Client: The target is calpastatin from Hymenobacter lapidarius: MGTTNNMQRFVDAQASSYQTALSEIKNGKKRSHWMWYIFPQIQGLGLSETARFYALADVREAAAYLAHPVLGSRLLEISRALLRLESADARHILGSPDDLKLKSSMTLFALVGTDPVFQQVLNKFYQGSPDDKTLRIVAAQ

The starting nanobody is: QVQLVESGGGLVQAGGSLRLSCAASGSISAAYLLGWYRQAPGKQRELVAAIMSSGAIYYADSVKGRFTLSRDNAKNTVYLQMNSLKPEDTAVYYCNVTTLDTYWGQGTQVTVSS

The two are predicted to dock like this:
């Protein structure tokens, strides 16, 4: 059972890790473990306990994440940092399967957000192609 | 509350065309996701095509190049043009509109005979 009111789990995880994640992205290579709570995905994609714990329950929670003054700002900032990279090779930058997690996260936020950055990440790294599993889950909720 | 009514289904020979329409009772301009799903007997409902709020359009690999999704915001209507139909396209086709809530139509049967 997901909690739709618990943005605190992301705030807590990011308190010690966000600046590291941002620095690694700016340097073009993910080197530590932060994917689940820096680029959150919709519930139903990951099977591990960690994936389920940081999954966003639905479009309402995704919209709330983006509206959060800290979490939303950070998501915009780190997504823009991806766009500034010369490389368009998500698998090189993030490794497998984190490259696929980025696709699903950017699909979700391109749906609920108004900032073009999320679709721009999809355009740069995935030829504009969204994650169909995310679209299926969103439509089924 | 949005109500969706699909139309345009029917029986068609392989290689033929159909145009499905989905009329919404309210504005669809602010939807996060608009699209079509289908469900064949004994199978799970699958995504066929969808328009995202960003303007991006997704097509399933099985329909790329044959199906075209479009919208008319003035008429609050979503269309699926289906060309070069195959027996494998036989299914009930459902319109979906996702805002903060999810709305589904009743479905329209498409049957493609060989």
């Amino acid at each position: 059972m997901g909690t739709t009111n618990n943005m605190q789990r992301f705030v807590d995880a990011q308190a010690s890790s966000y600046q590291t994640a941002l620095s690694e992205i700016k340097n073009g290579k993910k080197r530590s473990h932060w994917m689940w709570y820096i680029f959150p995905q919709i519930q139903g994609l990951g099977l591990s306990e960690t994936a389920r714990f940081y999954a966003l329950a639905d479009v309402r929670e995704a919209a709330a994440y983006l509206a959060h003054p800290v979490l939303g700002s950070r998501l915009l900032e780190i997504s823009r940092a991806l766009l500034r990279l010369e490389s368009a090779d998500a698998r090189h930058i993030l490794g497998s399967p984190d490259d696929l997690k980025l696709k699903s996260s950017m699909t979700l936020f391109a749906l609920v957000g108004t900032d073009p950055v999320f679709q721009q990440v999809l355009n740069k790294f995935y030829q504009g192609s969204p994650d169909d599993k995310t679209l299926r889950i969103v439509a089924a909720q | 509350q949005v109500q969706l009514v699909e139309s345009g289904g029917g029986l068609v020979q392989a290689g033929g065309s159909l145009r499905l329409s989905c009329a919404a009772s309210g504005s669809i301009s602010a939807a996060y996701l608009l699209g079509w799903y289908r469900q064949a007997p004994g199978k799970q409902r699958e995504l066929v095509a969808a328009i995202m709020s960003s303007g991006a359009i997704y097509y399933a690999d099985s329909v790329k190049g044959r199906f075209t999704l479009s919208r008319d915001n003035a008429k609050n209507t979503v269309y699926l043009q289906m060309n070069s139909l195959k027996p494998e396209d036989t299914a009930v086709y459902y319109c979906n509109v996702t805002t903060l809530d999810t709305y589904w139509g009743q479905g329209t049967q498409v049957t493609v005979s060989s």

How does it sit?

Consultant: Every structure and outcome here reflects a prediction model's view, not an experiment. Numbering is sequential along each chain, with no antibody scheme.

The binder's CDR1 and CDR2 loops cover a hydrophobic patch around target Leu111 and Leu135, with hydrogen bonds at its edge. CDR3 reaches target Arg60 and Val138, while framework side chains lie against the target helix running through Leu135, Arg136 and Ala139.

Client: Trial 1 swaps L33I, S54T and L100F into the binder. Leu33 packs against target Leu111 and Leu135, Ser54 hydrogen-bonds to target Gln119, and Leu100 leans on target Arg60. What happens?

Consultant: Predicted binding is much weaker. The new residues keep those partners and add target Val138, Ala110 and Val59, respectively, so the contacts don't explain the loss.

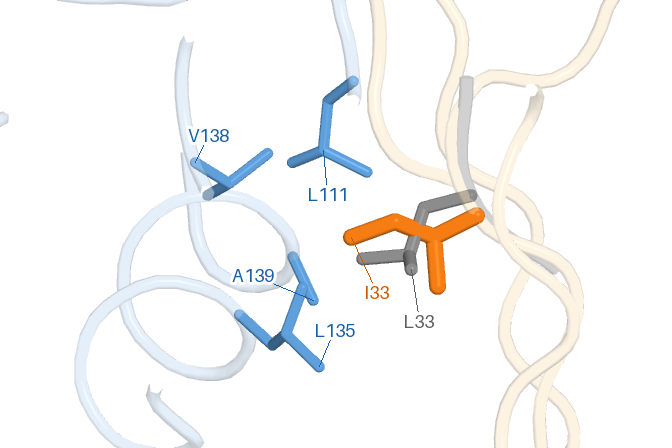
L33I is shown with the old side chain gray, the new one orange, and target Leu111, Leu135, Val138 and Ala139 blue. Each close-up shows one of several predicted models, with close polar atoms joined by dashes; a bond that most other predictions lack is treated as absent in the text.

Client: Trial 2 combines L33Y in CDR1 with L100I and D101E in CDR3. Leu33 sits on the hydrophobic patch, Leu100 touches target Arg60, and Asp101 forms a salt bridge with that arginine.

Consultant: Computed binding goes down sharply. The variant has no reliable placement, and the three swaps' effects can't be separated.

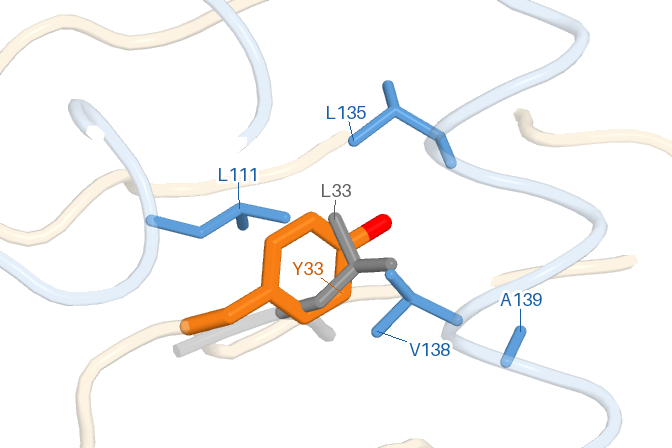
L33Y is shown with target Leu111, Leu135, Val138 and Ala139.

Client: Trial 3 makes L33F, Y58M and T98A. Leu33 meets the two target leucines, Tyr58 in CDR2 covers target Pro130, Asp132 and Leu135, and Thr98 in CDR3 touches target Val138.

Consultant: This is far inferior by the score. Its position is too uncertain to read contacts from or to blame any one swap.

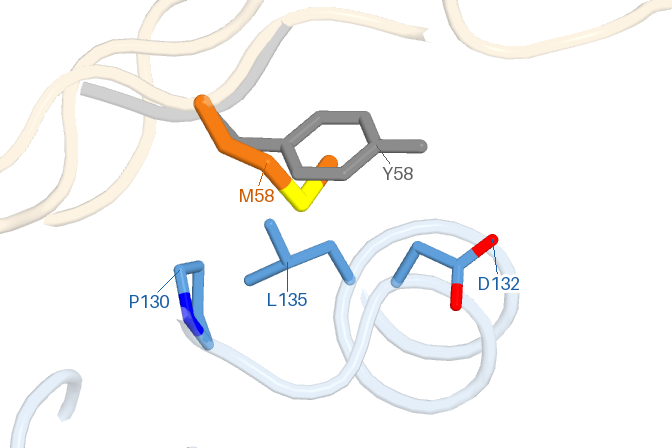
Y58M is laid onto the earlier design's pose beside target Pro130, Asp132 and Leu135.

Client: What about trial 4, with S54D, T98I and T102Y? Ser54 bonds to target Gln119, Thr98 meets target Val138, and Thr102 in CDR3 rests on target Ala139 and Gln141.

Consultant: Together they are expected to reduce affinity greatly. No dependable pose emerges, so crowding in CDR3 and a poorly placed charge in CDR2 are only possibilities.

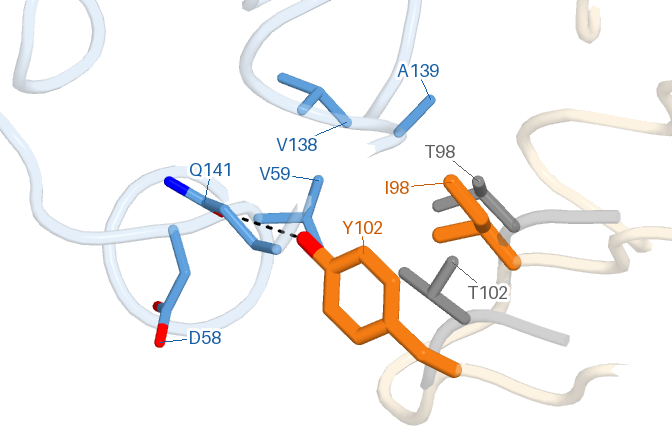
T102Y and T98I appear with target Asp58, Val59, Val138, Ala139 and Gln141.

Client: Trial 5 is D101P alone, at the aspartate paired with target Arg60.

Consultant: Predicted binding is far weaker. Pro101 makes no lasting contact, and packing also drops away between binder Tyr32 and target Leu111, and between binder Ser54 and target Gln119. Losing the salt bridge probably matters, though proline's constrained backbone may also distort the loop.

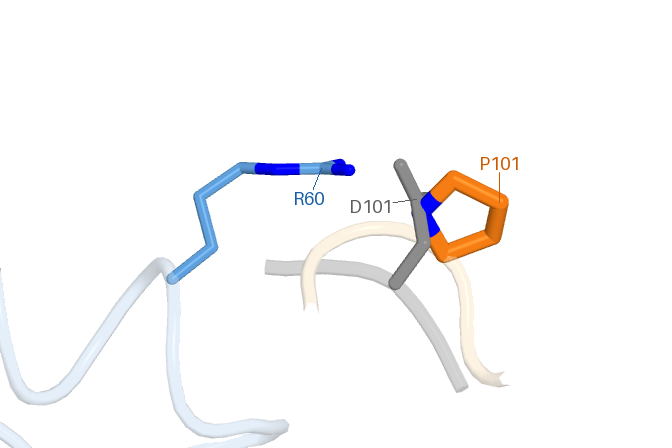
D101P is shown beside target Arg60.

Client: Trial 6 brings Y32D, S54R and T99S. Tyr32 in CDR1 lies against target Val59, Leu111 and Val112, Ser54 bonds to target Gln119, and Thr99 in CDR3 grazes target Val59.

Consultant: Computed binding goes down steeply, and the binder can't be placed with confidence. A carboxylate facing hydrophobic side chains could be costly, but this trial doesn't isolate it.

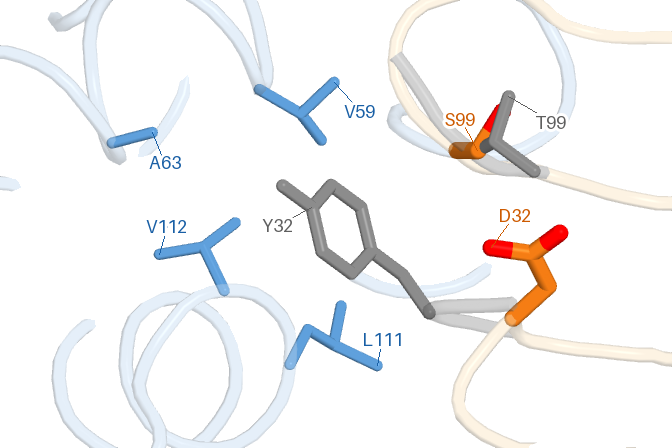
Y32D and T99S are laid onto the earlier design's pose near target Val59, Ala63, Leu111 and Val112.

Client: Trial 7 is S53E. That CDR2 serine hydrogen-bonds to the backbone of target Ala110 and Leu111.

Consultant: By the score, it is far inferior, and no convincing pose remains. A hydroxyl can donate a hydrogen bond to a backbone carbonyl. Glutamate normally can't, and it is probably too long for this spot as well.

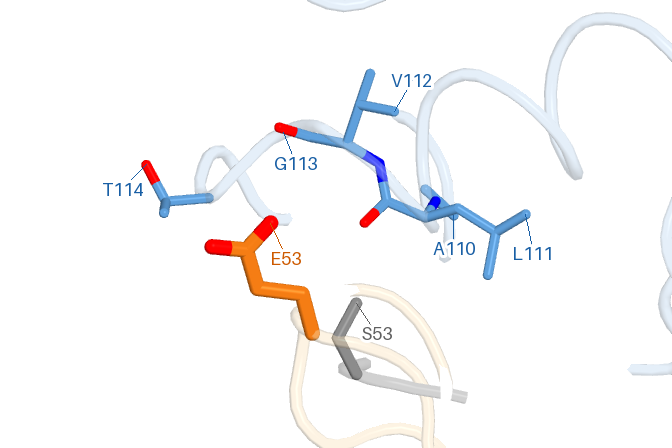
S53E appears with the target stretch from Ala110 to Thr114.

Client: Trial 8 replaces the same backbone-bonding serine through S53G. How does that fare?

Consultant: Predicted binding is much weaker. Gly53 only brushes target Ala110, Leu111 and Gly113. Binder Ser54 gains a backbone hydrogen bond to target Ala110 but stops packing against target Gln119. Smallness alone seems insufficient, which points to the serine hydroxyl.

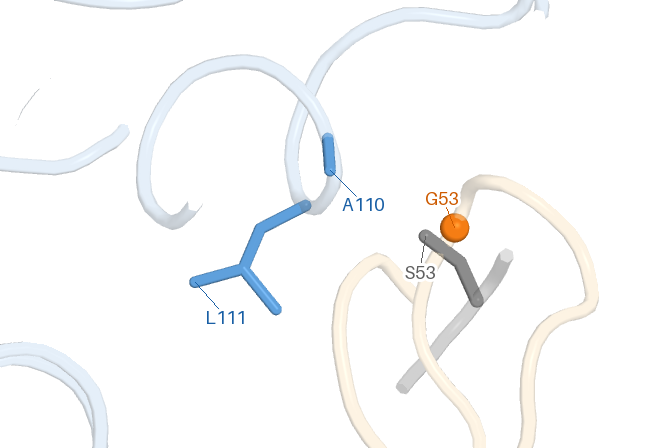
S53G is shown with target Ala110 and Leu111.

Client: Trial 9 takes L33F by itself, where leucine contacts target Leu111 and Leu135.

Consultant: The swap is expected to reduce affinity severely, and it leaves the pose unresolved. The ring may be too bulky for a space that suits leucine. This swap could be enough to explain trial 3, though that doesn't clear the other two.

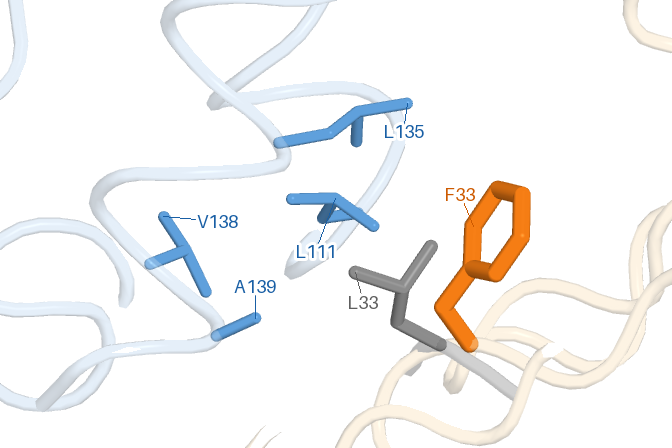
L33F appears among target Leu111, Leu135, Val138 and Ala139.

Client: Trial 10 is Y32R, replacing the ring that spans target Val59, Leu111 and Val112.

Consultant: Computed binding goes down a long way. Arg32 touches target Val112 and bonds to its backbone, but loses the other two partners. That bond may not repay the cost of bringing a charge onto a nonpolar surface.

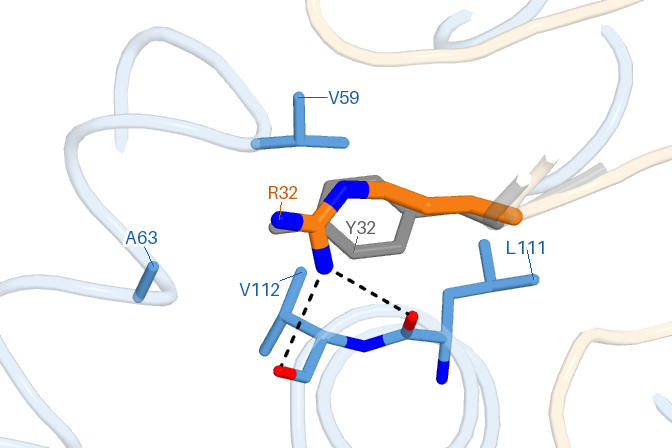
Y32R is shown with target Val59, Ala63, Leu111 and Val112.

Client: Trial 11 joins Y32F, S54N and L100R. Tyr32 covers that same nonpolar surface, Ser54 bonds to target Gln119, and Leu100 rests against target Arg60.

Consultant: The variant is far inferior by the score, so the starting design is still the incumbent. Phe32 retains the tyrosine's partners, and Asn54 keeps the hydrogen bond. Arg100 bonds through its backbone to target Arg60 but puts two positive charges close together. Repulsion is a plausible cause, though it isn't tested alone.

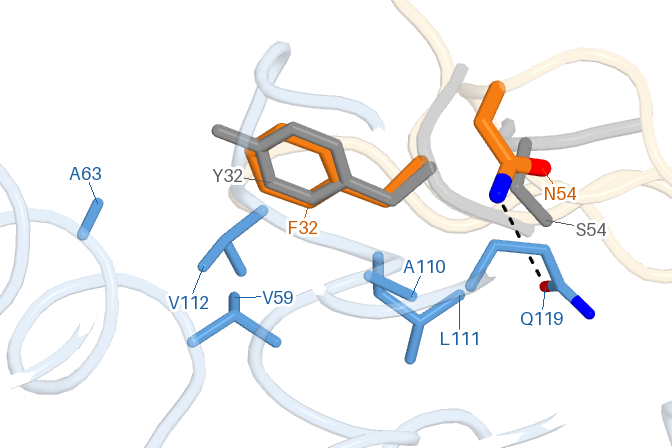
Y32F and S54N appear with target Val59, Ala110, Leu111, Val112 and Gln119.

Client: Trial 12 is Y32L, again at the tyrosine touching target Val59, Leu111 and Val112.

Consultant: Predicted binding is stronger, and this becomes the incumbent. Leu32 packs against only target Val59, so added contact isn't the explanation. A smaller, uncharged side chain may let the loop settle more comfortably.

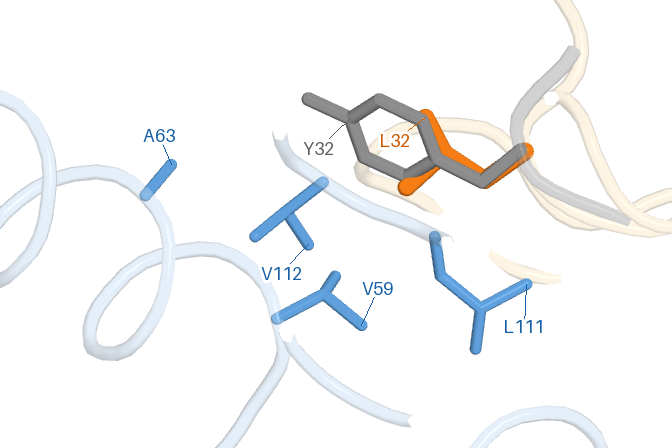
Y32L is shown with target Val59, Ala63, Leu111 and Val112.

Client: With Leu32 carried forward, trial 13 adds S53M, at the serine bonded to the backbone of target Ala110 and Leu111.

Consultant: Computed binding goes down heavily. Met53 just skims target Leu111, while binder Met52 and Ser54 lose their packing against target Leu135 and Gln119, respectively. Like glutamate and glycine, methionine lacks the short hydroxyl that seems to anchor CDR2.

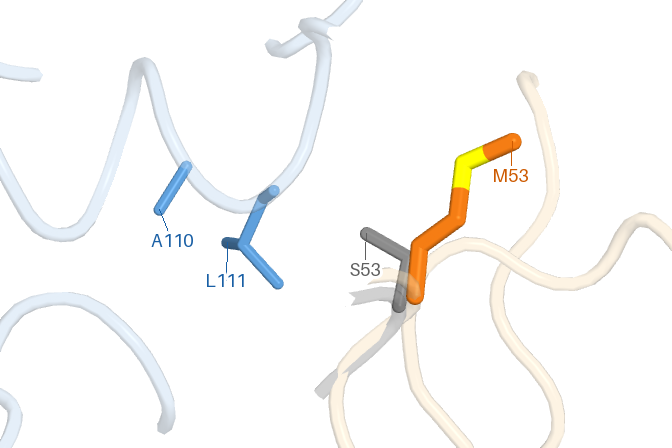
S53M appears beside target Ala110 and Leu111.

Client: Trial 14 makes A56G, T98V and T102S. In the incumbent, Ala56 in CDR2 grazes target Gln119 and Thr98 meets target Val138. Thr102 rests on target Ala139 and bonds to the backbone of target Gln141.

Consultant: The set is expected to enhance affinity, and all three swaps join the incumbent. Gly56 still hardly reaches target Gln119, Val98 packs against target Val138, and Ser102 bonds to the backbone of target Ala139. Binder Ser54 also gains packing with target Ala110. Valine has threonine's shape with a methyl in place of the hydroxyl, which may suit its nonpolar neighbor, but no single swap can take the credit.

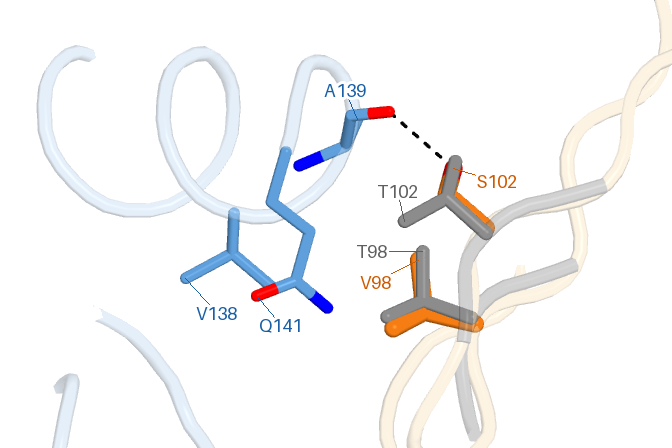
T102S and T98V are shown with target Val138, Ala139 and Gln141.

Client: Trial 15 tries L32N, where leucine touches target Val59.

Consultant: Predicted binding is about the same, so Leu32 stays. Asn32 packs against target Leu111 and bonds to its backbone. Binder Met52 gains target Thr107 and Ala110, while binder Leu33 loses target Leu111. These shifts may balance out, suggesting that modest size and neutrality matter more here than hydrophobicity.

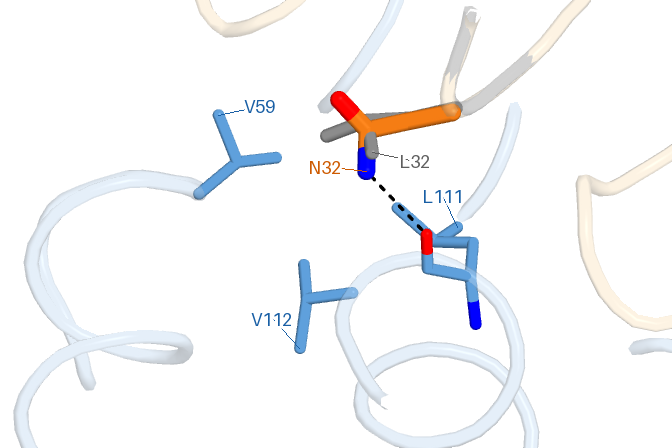
L32N appears with target Val59, Leu111 and Val112.

Client: Trial 16 is A50G, at a CDR2 alanine in glancing contact with target Leu135.

Consultant: Computed binding holds roughly level, and the incumbent stands. Gly50 has no consistent contact, while binder Met52 picks up target Ala110 and binder Val98 picks up target Ala139. The alanine's methyl apparently contributes little.

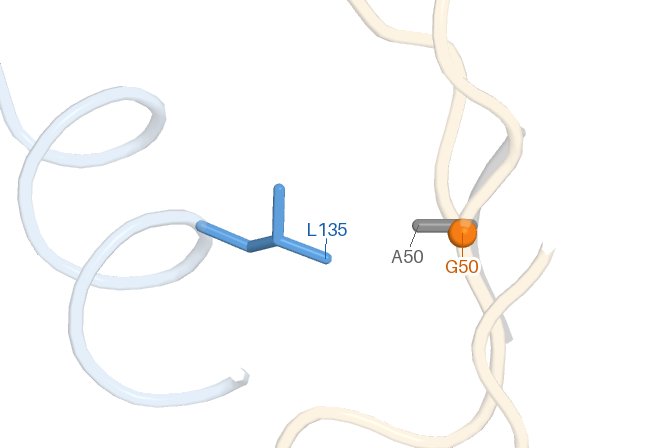
A50G is shown beside target Leu135.

Client: Trial 17 is M52V. This CDR2 methionine lies across target Leu111, Pro130 and Leu135.

Consultant: Predicted binding is much weaker. Val52 reaches only target Leu111. Binder Leu33 also loses target Leu135, and framework Leu47 loses target Arg136. Short, branched valine probably can't bridge the patch as long, flexible methionine does.

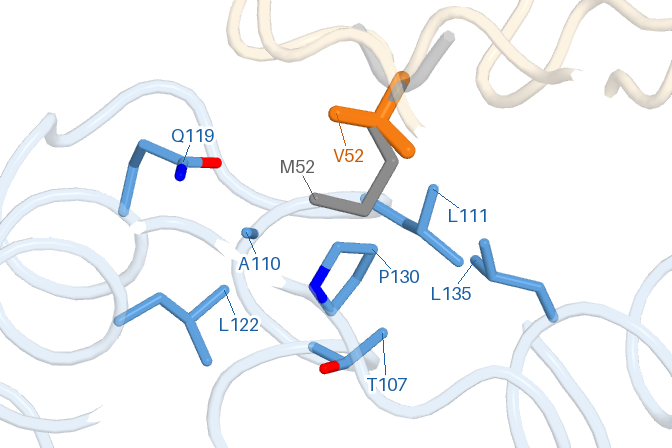
M52V appears with target residues including Leu111, Pro130 and Leu135.

Client: Trial 18 is S102T, restoring threonine where serine bonds to the backbone of target Ala139.

Consultant: The two are comparable by the score, so Ser102 stays. Thr102 again rests on target Ala139 and bonds to the backbone of target Gln141. Either small hydroxyl residue seems to serve, which suggests that trial 14's gain comes from A56G, T98V or both.

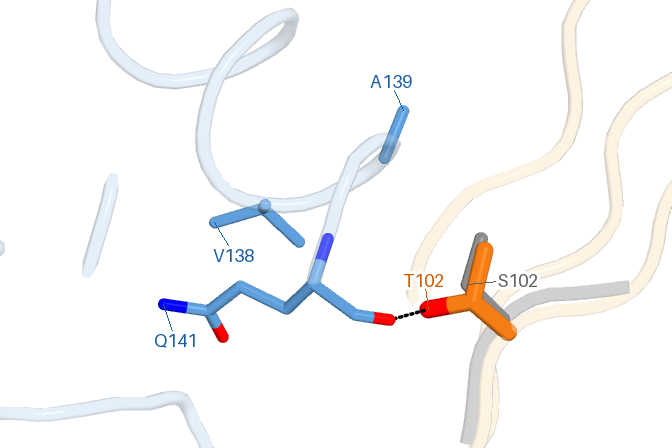
S102T is shown with target Val138, Ala139 and Gln141.

Client: Which design is best overall?

Consultant: The incumbent from trial 14, carrying Y32L, A56G, T98V and T102S. Its predicted binding is far stronger than the starting design's, and its interface is modelled with confidence. Its sequence is: QVQLVESGGGLVQAGGSLRLSCAASGSISAALLLGWYRQAPGKQRELVAAIMSSGGIYYADSVKGRFTLSRDNAKNTVYLQMNSLKPEDTAVYYCNVVTLDSYWGQGTQVTVSS

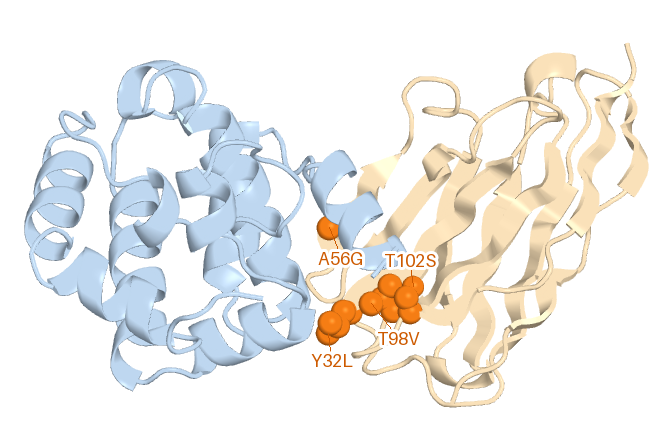
The final complex shows the target in pale blue, the binder in pale orange, and the side chains changed from the start as orange spheres.

Client: What does this target want from a binder?

Consultant: The predictions favor well-fitted hydrophobic cover for target Leu111, Pro130 and Leu135, supplied by binder Leu33, a long Met52 and Tyr58. Beside that patch, they favor binder Ser53's small hydroxyl against the target backbone, with Ser54 bonding to target Gln119. At target Arg60, they favor keeping the binder's acidic Asp101, flanked by Leu100. Binder positions 54, 58 and 100 change only in combinations, so their individual needs are less certain.

Binder position 32 does best with a compact, uncharged residue, either leucine or asparagine. Near target Val138 and Ala139, the favored binder has valine at 98 and serine or threonine at 102. Framework Tyr37, Leu47 and Trp104 line the same target helix, though no trial varies them.

The predictions argue against an aromatic ring at binder position 33, a short branched residue at 52, replacing Ser53, arginine at 32 and proline at 101. More tentatively, they argue against positive charge beside target Arg60. Fit appears to count for more than extra contacts, since a variant can touch more of the target and still have much weaker computed binding.